# Substitutions in a helical minibinder against MutT

The starting design was a 65-residue minibinder that laid its two helices across the strands of its target, the DNA mismatch repair protein MutT from Gammaproteobacteria. Nothing was measured at the bench: every structure and outcome here came from computational prediction.

Target sequence: MQYDLNHHIEITAQAAGAVIFNEQNEVLLVKEMLGSKKGLWHIPSGSVEKDEFPVNTAEREVKEETGLTLTLNHYLNTYVGRFDDGELVLRHVWFSTYPTDQAVLPSFSDEIDCARFFSREEVIALCKEKKLRMHHTMLMIEDGFAFIHQKRLNKEQTWCISP

Starting binder sequence: MLTKTELEISIENLEKKIAGYTDALENDPSLSDEEREFLSEDLLDNIRARDSLKVMYKNGEYVEQ

The predicted pose of the binder on its target:
């Protein structure tokens, strides 16, 4: 590939979000409430606004969609998707754990909860039922599960001595 | 705008995806036609994005942290 500015394809949009895991290795997902994607689940995320750094976008969207105030310190992975109009969007995803010193996330309103934790088995079921917002949603969640599994396995190995 | 470290990690991550998608398309006979079409399209998009990030890195379009 030539690095020729005249052939450079610019990324026209960015989005940012987070995979957030509780101590039971469940991932926090939010449900789309409006539009053509109504009823589909994804990670808390949204479009990067003008003059906003993607990490601040992810923190802002997590707060808006889940009520959690997080400081995101672990960049998990980068994903490339397209909007419906075909333009490329660069999607930045951070990893975090659920802060135990904050309020429980599920809403107690008459509306269906917009945020809840899912086990890996439950996410696989959502995927099979076409209830995830996009293909890359599954990739992001699987990357998060792989990371937290390795992190927590290393901790368990420290305490586990087998013959 | 990403930090320098985040930009470097993003480039590395996309390189790994490009390599993995290329390997699967070349060497995995179990992929369905639908899976091959998706991976081929996603591979091209990952290449485009990786190239764009490399231009940003070369041009210093990041925050020093």
């Amino acid at each position: 590939m030539q690095y020729d500015l005249n052939h450079h394809i610019e990324i026209t949009a960015q989005a940012a979000g987070a995979v957030i895991f509780n101590e039971q290795n469940e991932v926090l997902l939010v449900k789309e409430m409006l539009g053509s994607k109504k009823g589909l689940w994804h990670i808390p995320s949204g479009s990067v606004e003008k003059d906003e750094f993607p990490v601040n976008t992810a923190e802002r969207e997590v707060k808006e969609e889940t009520g959690l105030t997080l400081t995101l310190n672990h960049y998990l992975n980068t994903y490339v998707g397209r909007f419906d109009d075909g333009e490329l969007v660069l999607r930045h995803v951070w990893f975090s754990t659920y802060p135990t010193d904050q309020a429980v996330l599920p809403s107690f309103s008459d509306e269906i909860d917009c945020a809840r934790f899912f086990s890996r088995e439950e996410v696989i079921a959502l995927c099979k039922e076409k209830k995830l917002r996009m293909h890359h949603t599954m990739l992001m969640i699987e990357d998060g599960f792989a990371f937290i599994h390795q992190k927590r396995l290393n901790k368990e190995q420290t305490w586990c001595i087998s013959p | 705008m990403l930090t320098k470290t985040e930009l470097e990690i993003s480039i590395e991550n996309l390189e790994k995806k490009i390599a993995g998608y290329t390997d699967a398309l070349e060497n995995d006979p179990s992929l369905s036609d639908e899976e091959r079409e998706f991976l081929s399209e996603d591979l091209l998009d990952n290449i485009r994005a990786r190239d764009s990030l490399k231009v940003m890195y070369k041009n210093g379009e990041y925050v020093e942290q």

On the binder's first helix, I9, S10, N13, L14 and K17 followed the target from Y75 to V80. On the second, F38 and D42 met target H135 and H136, D45 formed a salt bridge with target R82, and N46 and A49 covered target V80. Near the binder's ends, M1 and V63 rested on target F53, and L2 on target P54.

## N13->M/K17->A/S40->A

The mutant N13->M/K17->A/S40->A came out behind the starting design in the prediction. Methionine still lay against target N77, and position 40 had no lasting contact either way. Alanine at 17, however, gave up lysine's hydrogen bond to the backbone of target T78, which seemed the likeliest cost. The start remained the working design.

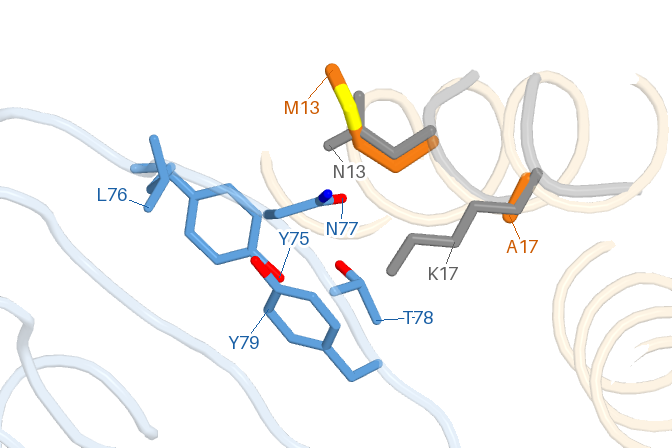
N13->M and K17->A beside target N77 and T78, with old side chains in gray, new ones in orange and target residues in blue. The close-ups each come from a single predicted structure, whose polar contacts are dashed; the discussion ignores those that don't recur across predictions.

## S10->H/M56->T

With S10->H/M56->T, predicted binding was stronger, and this became the working design. Histidine kept serine's hydrogen bonds to target Y75 and T78, added one to target H92, and packed against these residues and target L90. Binder F38 also gained contact with target H136. Position 56 stayed off the interface, so the ring's longer reach plausibly helped, although neither substitution was tested alone.

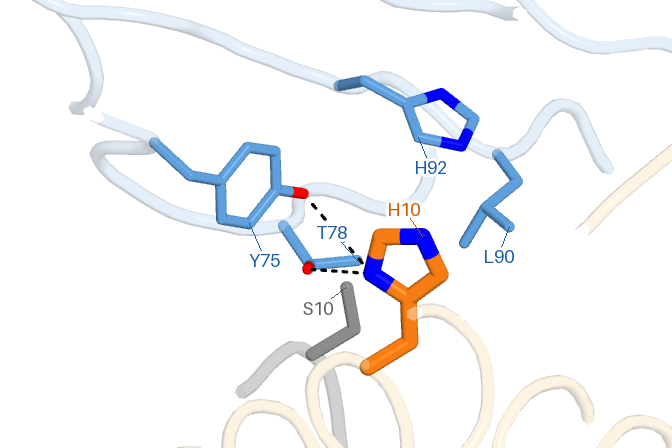
S10->H among target Y75, T78, L90 and H92.

## R48->T/L53->R

R48->T/L53->R fell far behind the working design in the prediction. Threonine kept contact with target I9 and removed a positive charge near target R82, which should have been harmless. Arginine at 53 still touched target L90 but lost leucine's contact with target I11, and the binder shifted. A charge beside these hydrophobic side chains was the more likely problem.

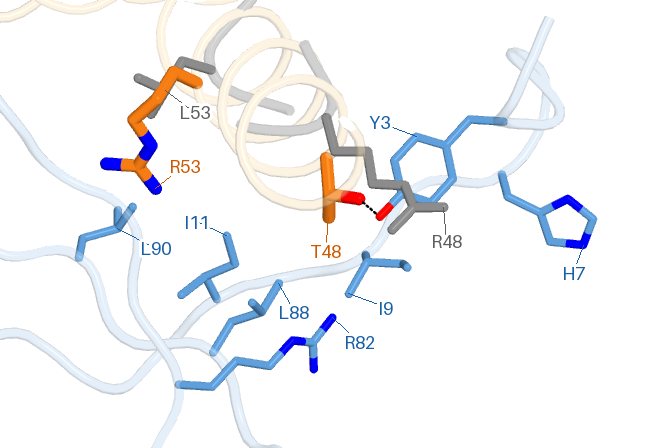
R48->T and L53->R near target I9, I11, R82, L88 and L90.

## M1->W/K17->E/F38->L

Predicted binding for M1->W/K17->E/F38->L was far weaker. The mutant could not be placed reliably, leaving only the old contacts to interpret. M1 had grazed target F53, K17 had engaged target T78 and Y79, and F38 had rested on target H135, H136 and L139. Reversing the charge at 17 or removing the ring at 38 could each have loosened a helix's hold.

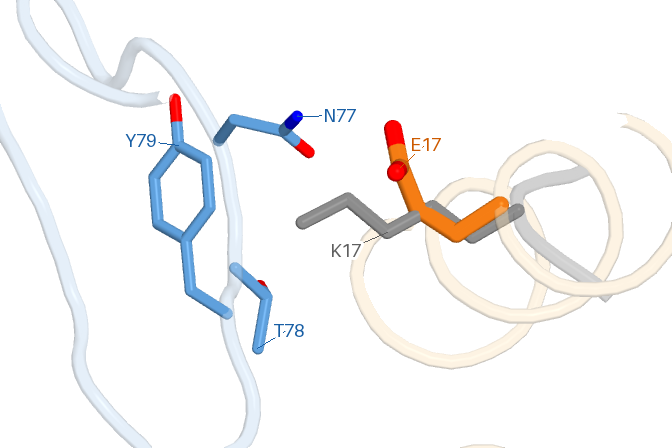
K17->E with target N77, T78 and Y79.

## D42->E/N46->A

The pair D42->E/N46->A came out behind in the prediction. Glutamate preserved the hydrogen bond to target H136, but alanine hardly reached target V80, which asparagine had covered. Binder L14 also lost target V80, and binder F38 lost target H136. Thinner packing may have explained the decline.

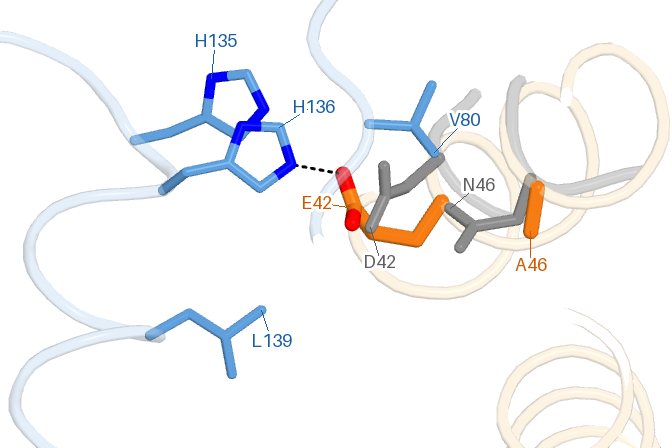
D42->E and N46->A near target V80, H135 and H136.

## I9->W/K17->Y

I9->W/K17->Y made predicted binding much weaker, with no dependable placement on the target. Binder I9 had lain against target Y75, while K17 had bonded to the backbone of target T78. Tyrosine may have been a poor replacement for lysine's flexible, charged tip, but tryptophan's bulk could also have contributed.

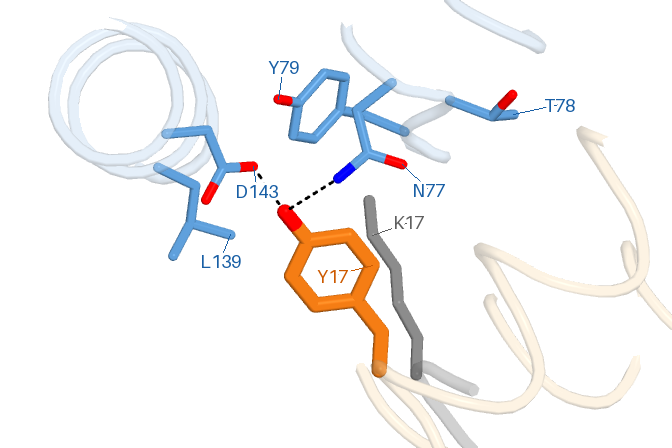
K17->Y with target T78, Y79, L139 and D143.

## F38->H/D45->Y

The mutant F38->H/D45->Y finished far behind in the prediction, and its position on the target was uncertain. Tyrosine lacked the negative charge that had paired D45 with target R82. Histidine offered a smaller, more polar ring where F38 had met target H135, H136 and L139. Either change could have been responsible.

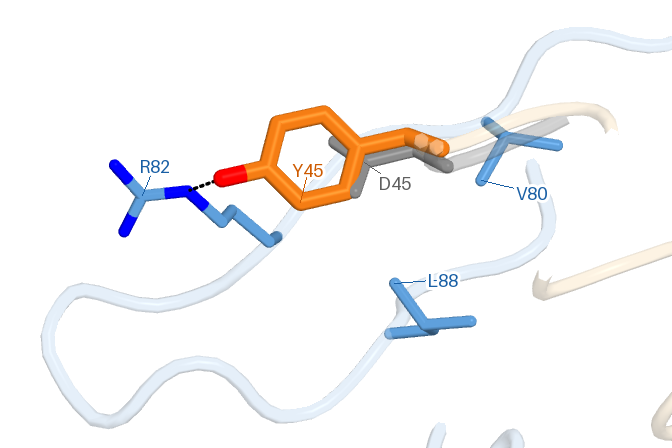
D45->Y with target V80, R82 and L88.

## L2->S/N59->F

After L2->S/N59->F, predicted binding was far weaker. Serine lost leucine's contact with target P54, while position 59 had no steady partner before or after. The binder moved, breaking the hydrogen bonds from its H10 to target H92 and from its K17 to target T78. This suggested that L2, despite sitting in a terminal loop, helped hold the first helix in place.

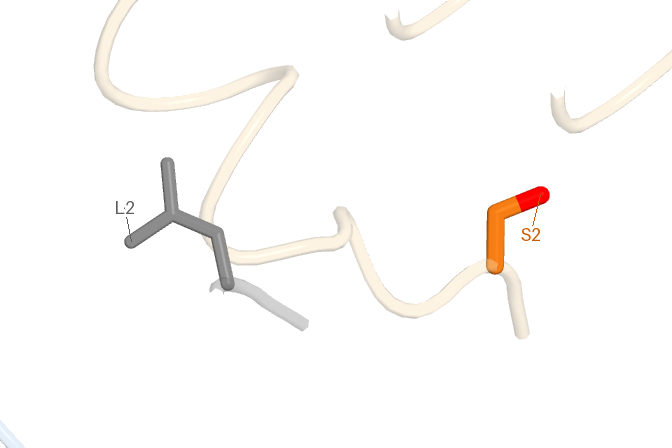
L2->S, with the old binder laid onto the new pose and no target residue close enough to draw.

## L2->F/D42->I

L2->F/D42->I came out far behind in the prediction. In a shifted pose, phenylalanine lay against target Q14 and L90 instead of target P54. Isoleucine could not reproduce aspartate's hydrogen bond to target H136, and binder K17 lost its backbone bond too. Both substitutions disturbed existing contacts, so the cost could not be assigned to one.

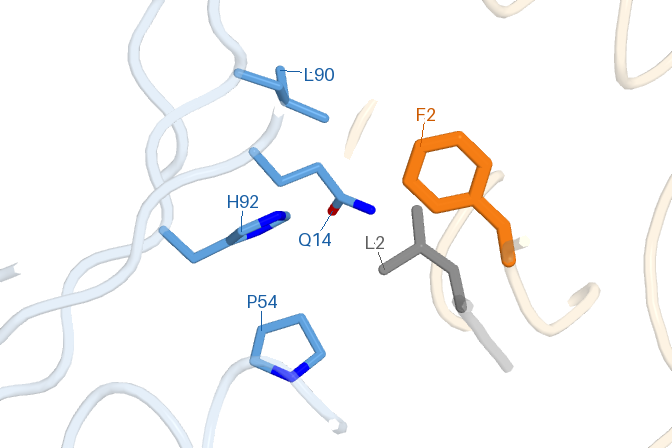
L2->F near target Q14, P54, L90 and H92.

## L14->G/L53->K

For L14->G/L53->K, predicted binding was much weaker, and no trustworthy pose emerged. L14 had covered target T78 and V80, and L53 had covered target I11 and L90. Glycine removed a side chain and may have destabilized the helix, while lysine brought a charge to a hydrophobic patch, as arginine had earlier.

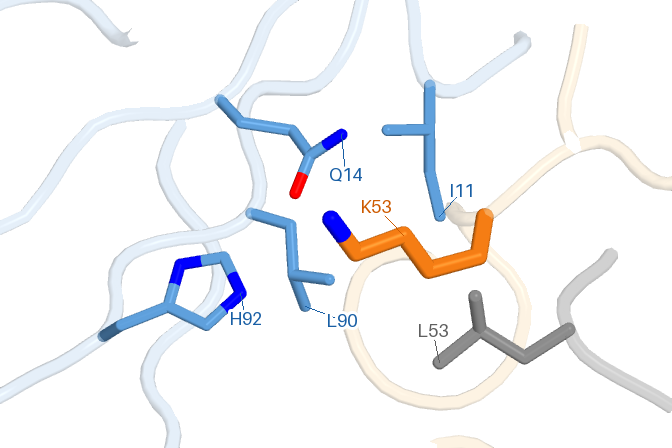
L53->K laid onto the earlier design's pose, near target I11, Q14, L90 and H92.

## L44->I/D51->E

L44->I/D51->E came out ahead in the prediction and became the working design. Neither second-helix position held a steady target contact before or after. Elsewhere, binder R48 gained a hydrogen bond to the backbone of target G86 and packing against target L88, while binder L14 lost target V80. Any benefit appeared indirect, and the contacts did not clearly explain it.

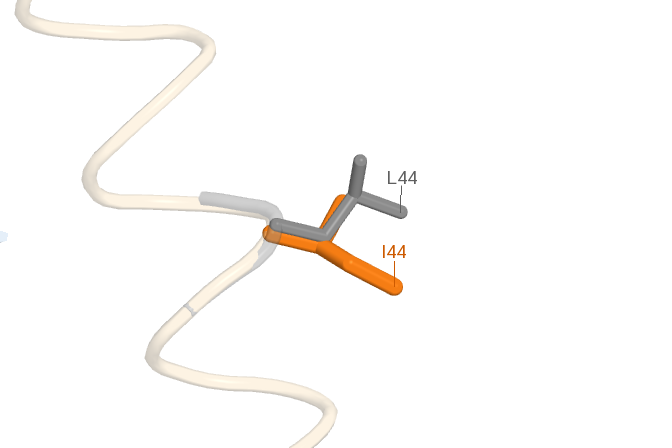
L44->I, with no target residue near enough to draw.

## H10->A/L14->M/S30->D

With H10->A/L14->M/S30->D, predicted binding was stronger, and all three substitutions were carried forward. Alanine gave up histidine's hydrogen bonds and only brushed target Y75, N77 and T78. Methionine kept leucine's contact with target T78, and loop position 30 stayed off the interface.

The binder settled differently: its L2 reached target W94, its E6 met target Y75, and its N13 hydrogen-bonded to target N77, while K17 let go of target T78 and Y79. A smaller residue at 10 may have permitted this arrangement, so hydrogen bonds that looked useful in one pose were dispensable in another.

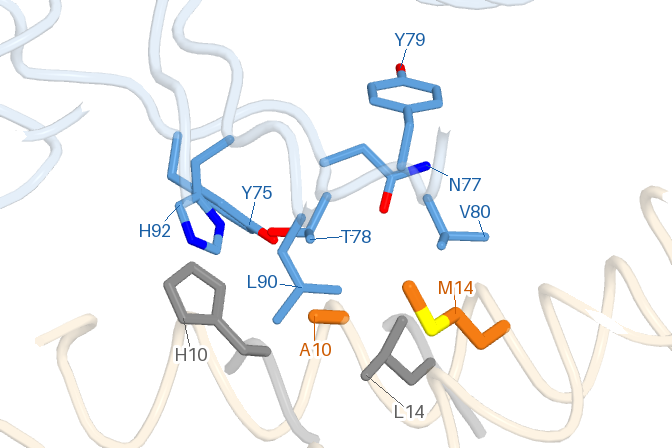
H10->A and L14->M beside target Y75, N77, T78, V80 and H92.

## L39->V/V63->D

L39->V/V63->D left predicted binding about the same and was not kept. Position 39 had no lasting target contact in either form. Aspartate at 63 only grazed target F53, where valine had packed, suggesting that this contact at the binder's tail contributed little.

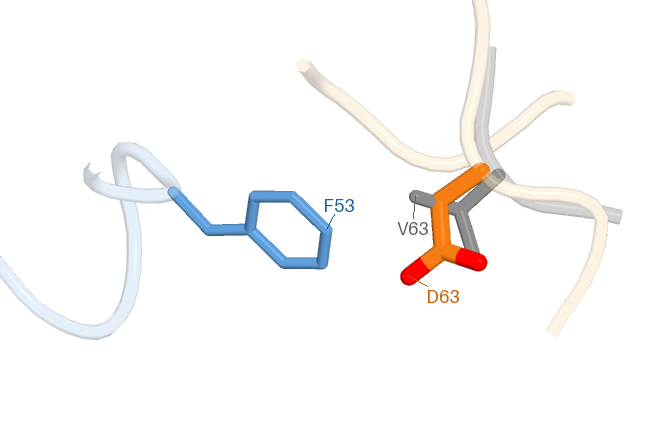
V63->D beside target F53.

## L2->F/L31->F

The mutant L2->F/L31->F landed far behind in the prediction. Phenylalanine at 2 kept leucine's contacts with target P54, H92 and W94 and added target Y75, while loop position 31 remained off the interface. The contacts did not explain the loss. The rigid ring may have fitted less comfortably than leucine, or F31 may have disturbed the binder itself.

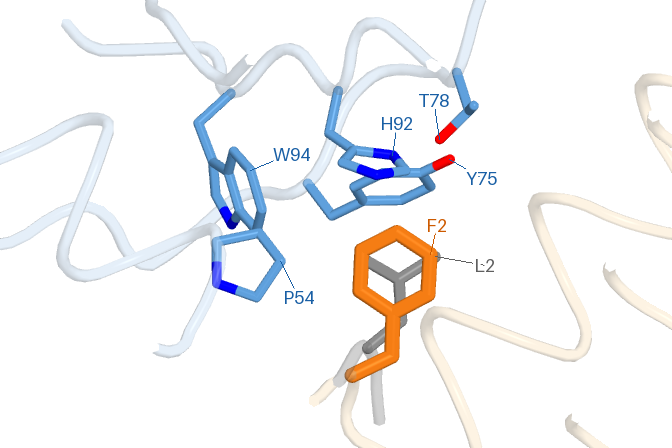
L2->F among target P54, Y75, H92 and W94.

## M14->L/Y21->H

M14->L/Y21->H gave weaker predicted binding. The restored leucine lost methionine's contact with target T78 and scarcely reached target V80, while histidine lost tyrosine's light touch on target L139. Binder E6 gained a hydrogen bond to target W94, but binder S52 lost one to target I11. The result was consistent with a preference for methionine at 14, without isolating it.

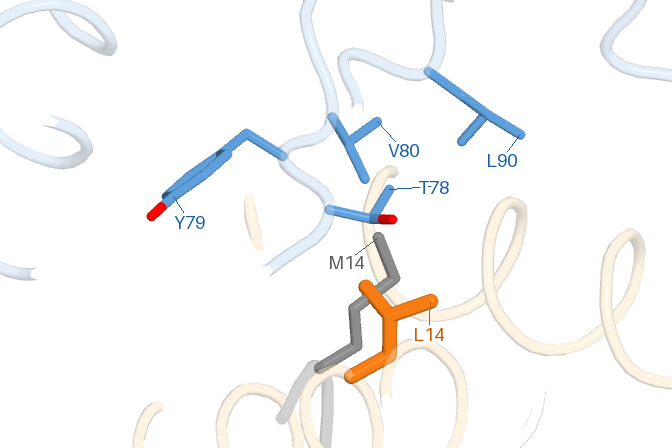
M14->L near target T78, Y79, V80 and L90.

## E51->L/S52->Y

E51->L/S52->Y came out roughly level in the prediction, so the working design stood. Leucine packed against target I9, which glutamate had only skimmed. Tyrosine reached target L90 but gave up serine's hydrogen bond to the backbone of target I11. Added hydrophobic contact may have offset the lost bond.

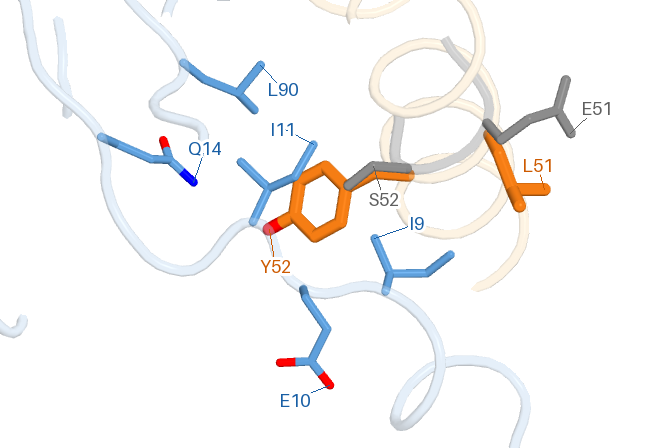
E51->L and S52->Y beside target I9, E10, I11 and L90.

## I9->Y/D42->N

With I9->Y/D42->N, predicted binding hardly changed, and neither substitution was adopted. Tyrosine lay against target Y75 as isoleucine had. Asparagine lost the hydrogen bond to target H136, keeping only a light contact there and at target H135. That bond therefore seemed dispensable in this design, unless the tyrosine compensated.

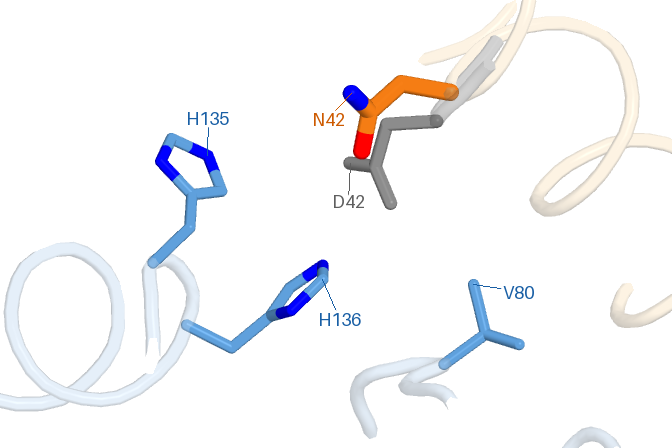
D42->N near target V80, H135 and H136.

## Y21->A/E34->P/R48->K

Y21->A/E34->P/R48->K was about even with the working design in the prediction and was set aside. Alanine lost a faint contact with target L139, and proline removed the salt bridge to target K130. Lysine stayed against target L88 but lost arginine's bond to the backbone of target H8 and sat near the like charge of target R82. These polar contacts apparently mattered little, perhaps because water competed for them.

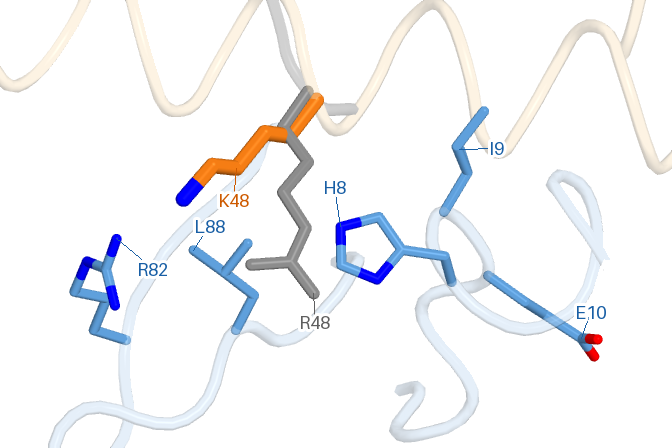
R48->K near target H8, R82 and L88.

## A10->G/L53->F

A10->G/L53->F produced essentially unchanged predicted binding and was not carried forward. Glycine kept only a light touch on target Y75. Phenylalanine packed against target T78, L90 and H92, where leucine had merely brushed target L90, and binder S52 lost its backbone bond to target I11. Set beside the arginine and lysine mutants, this suggested that position 53 tolerated bulk better than positive charge.

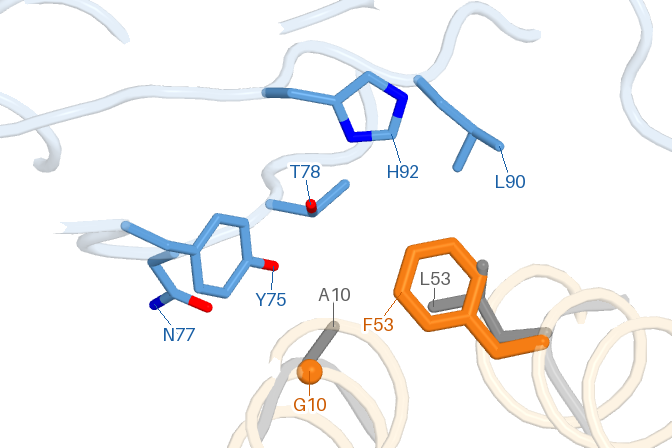
A10->G and L53->F near target Y75, T78, L90 and H92.

## The final design and what the target wanted

The best design was the one reached with H10->A/L14->M/S30->D, and it came out far ahead of the start in the prediction, with a confidently modelled interface. Its net substitutions were S10->A/L14->M/S30->D/L44->I/D51->E/M56->T.

Final binder sequence: MLTKTELEIAIENMEKKIAGYTDALENDPDLSDEEREFLSEDLIDNIRARESLKVTYKNGEYVEQ

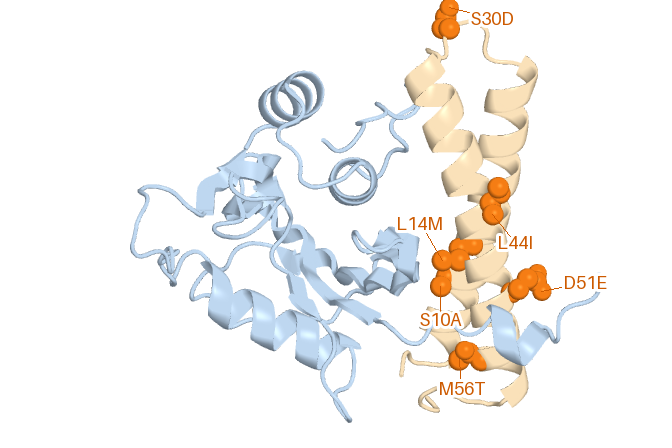
The final complex, with the target in pale blue, the binder in pale orange and side chains that differ from the start as orange spheres.

The predictions favored a binder that covered the target's strands with well-fitted, largely uncharged side chains. That meant leucine at 2 against target P54, H92 and W94, isoleucine or tyrosine at 9 against target Y75, asparagine at 13 bonded to target N77, and a small residue at 10 together with methionine at 14 near target T78. On the second helix, they favored keeping F38 against target H135 and H136, D45 paired with target R82, and N46 and A49 over target V80. A short polar residue suited position 42, serine or tyrosine suited 52, and a hydrophobic residue suited 53.

Because substitutions always came in groups, the warnings remained inferences. The predictions disfavored mutants with serine or phenylalanine at 2, glycine at 14, a positive charge at 53, or F38 and D45 replaced together. Every mutant replacing K17 also fell behind while that lysine bonded to the target's backbone, although the final pose did without the bond. Binder positions 34, 51 and 63 appeared more forgiving.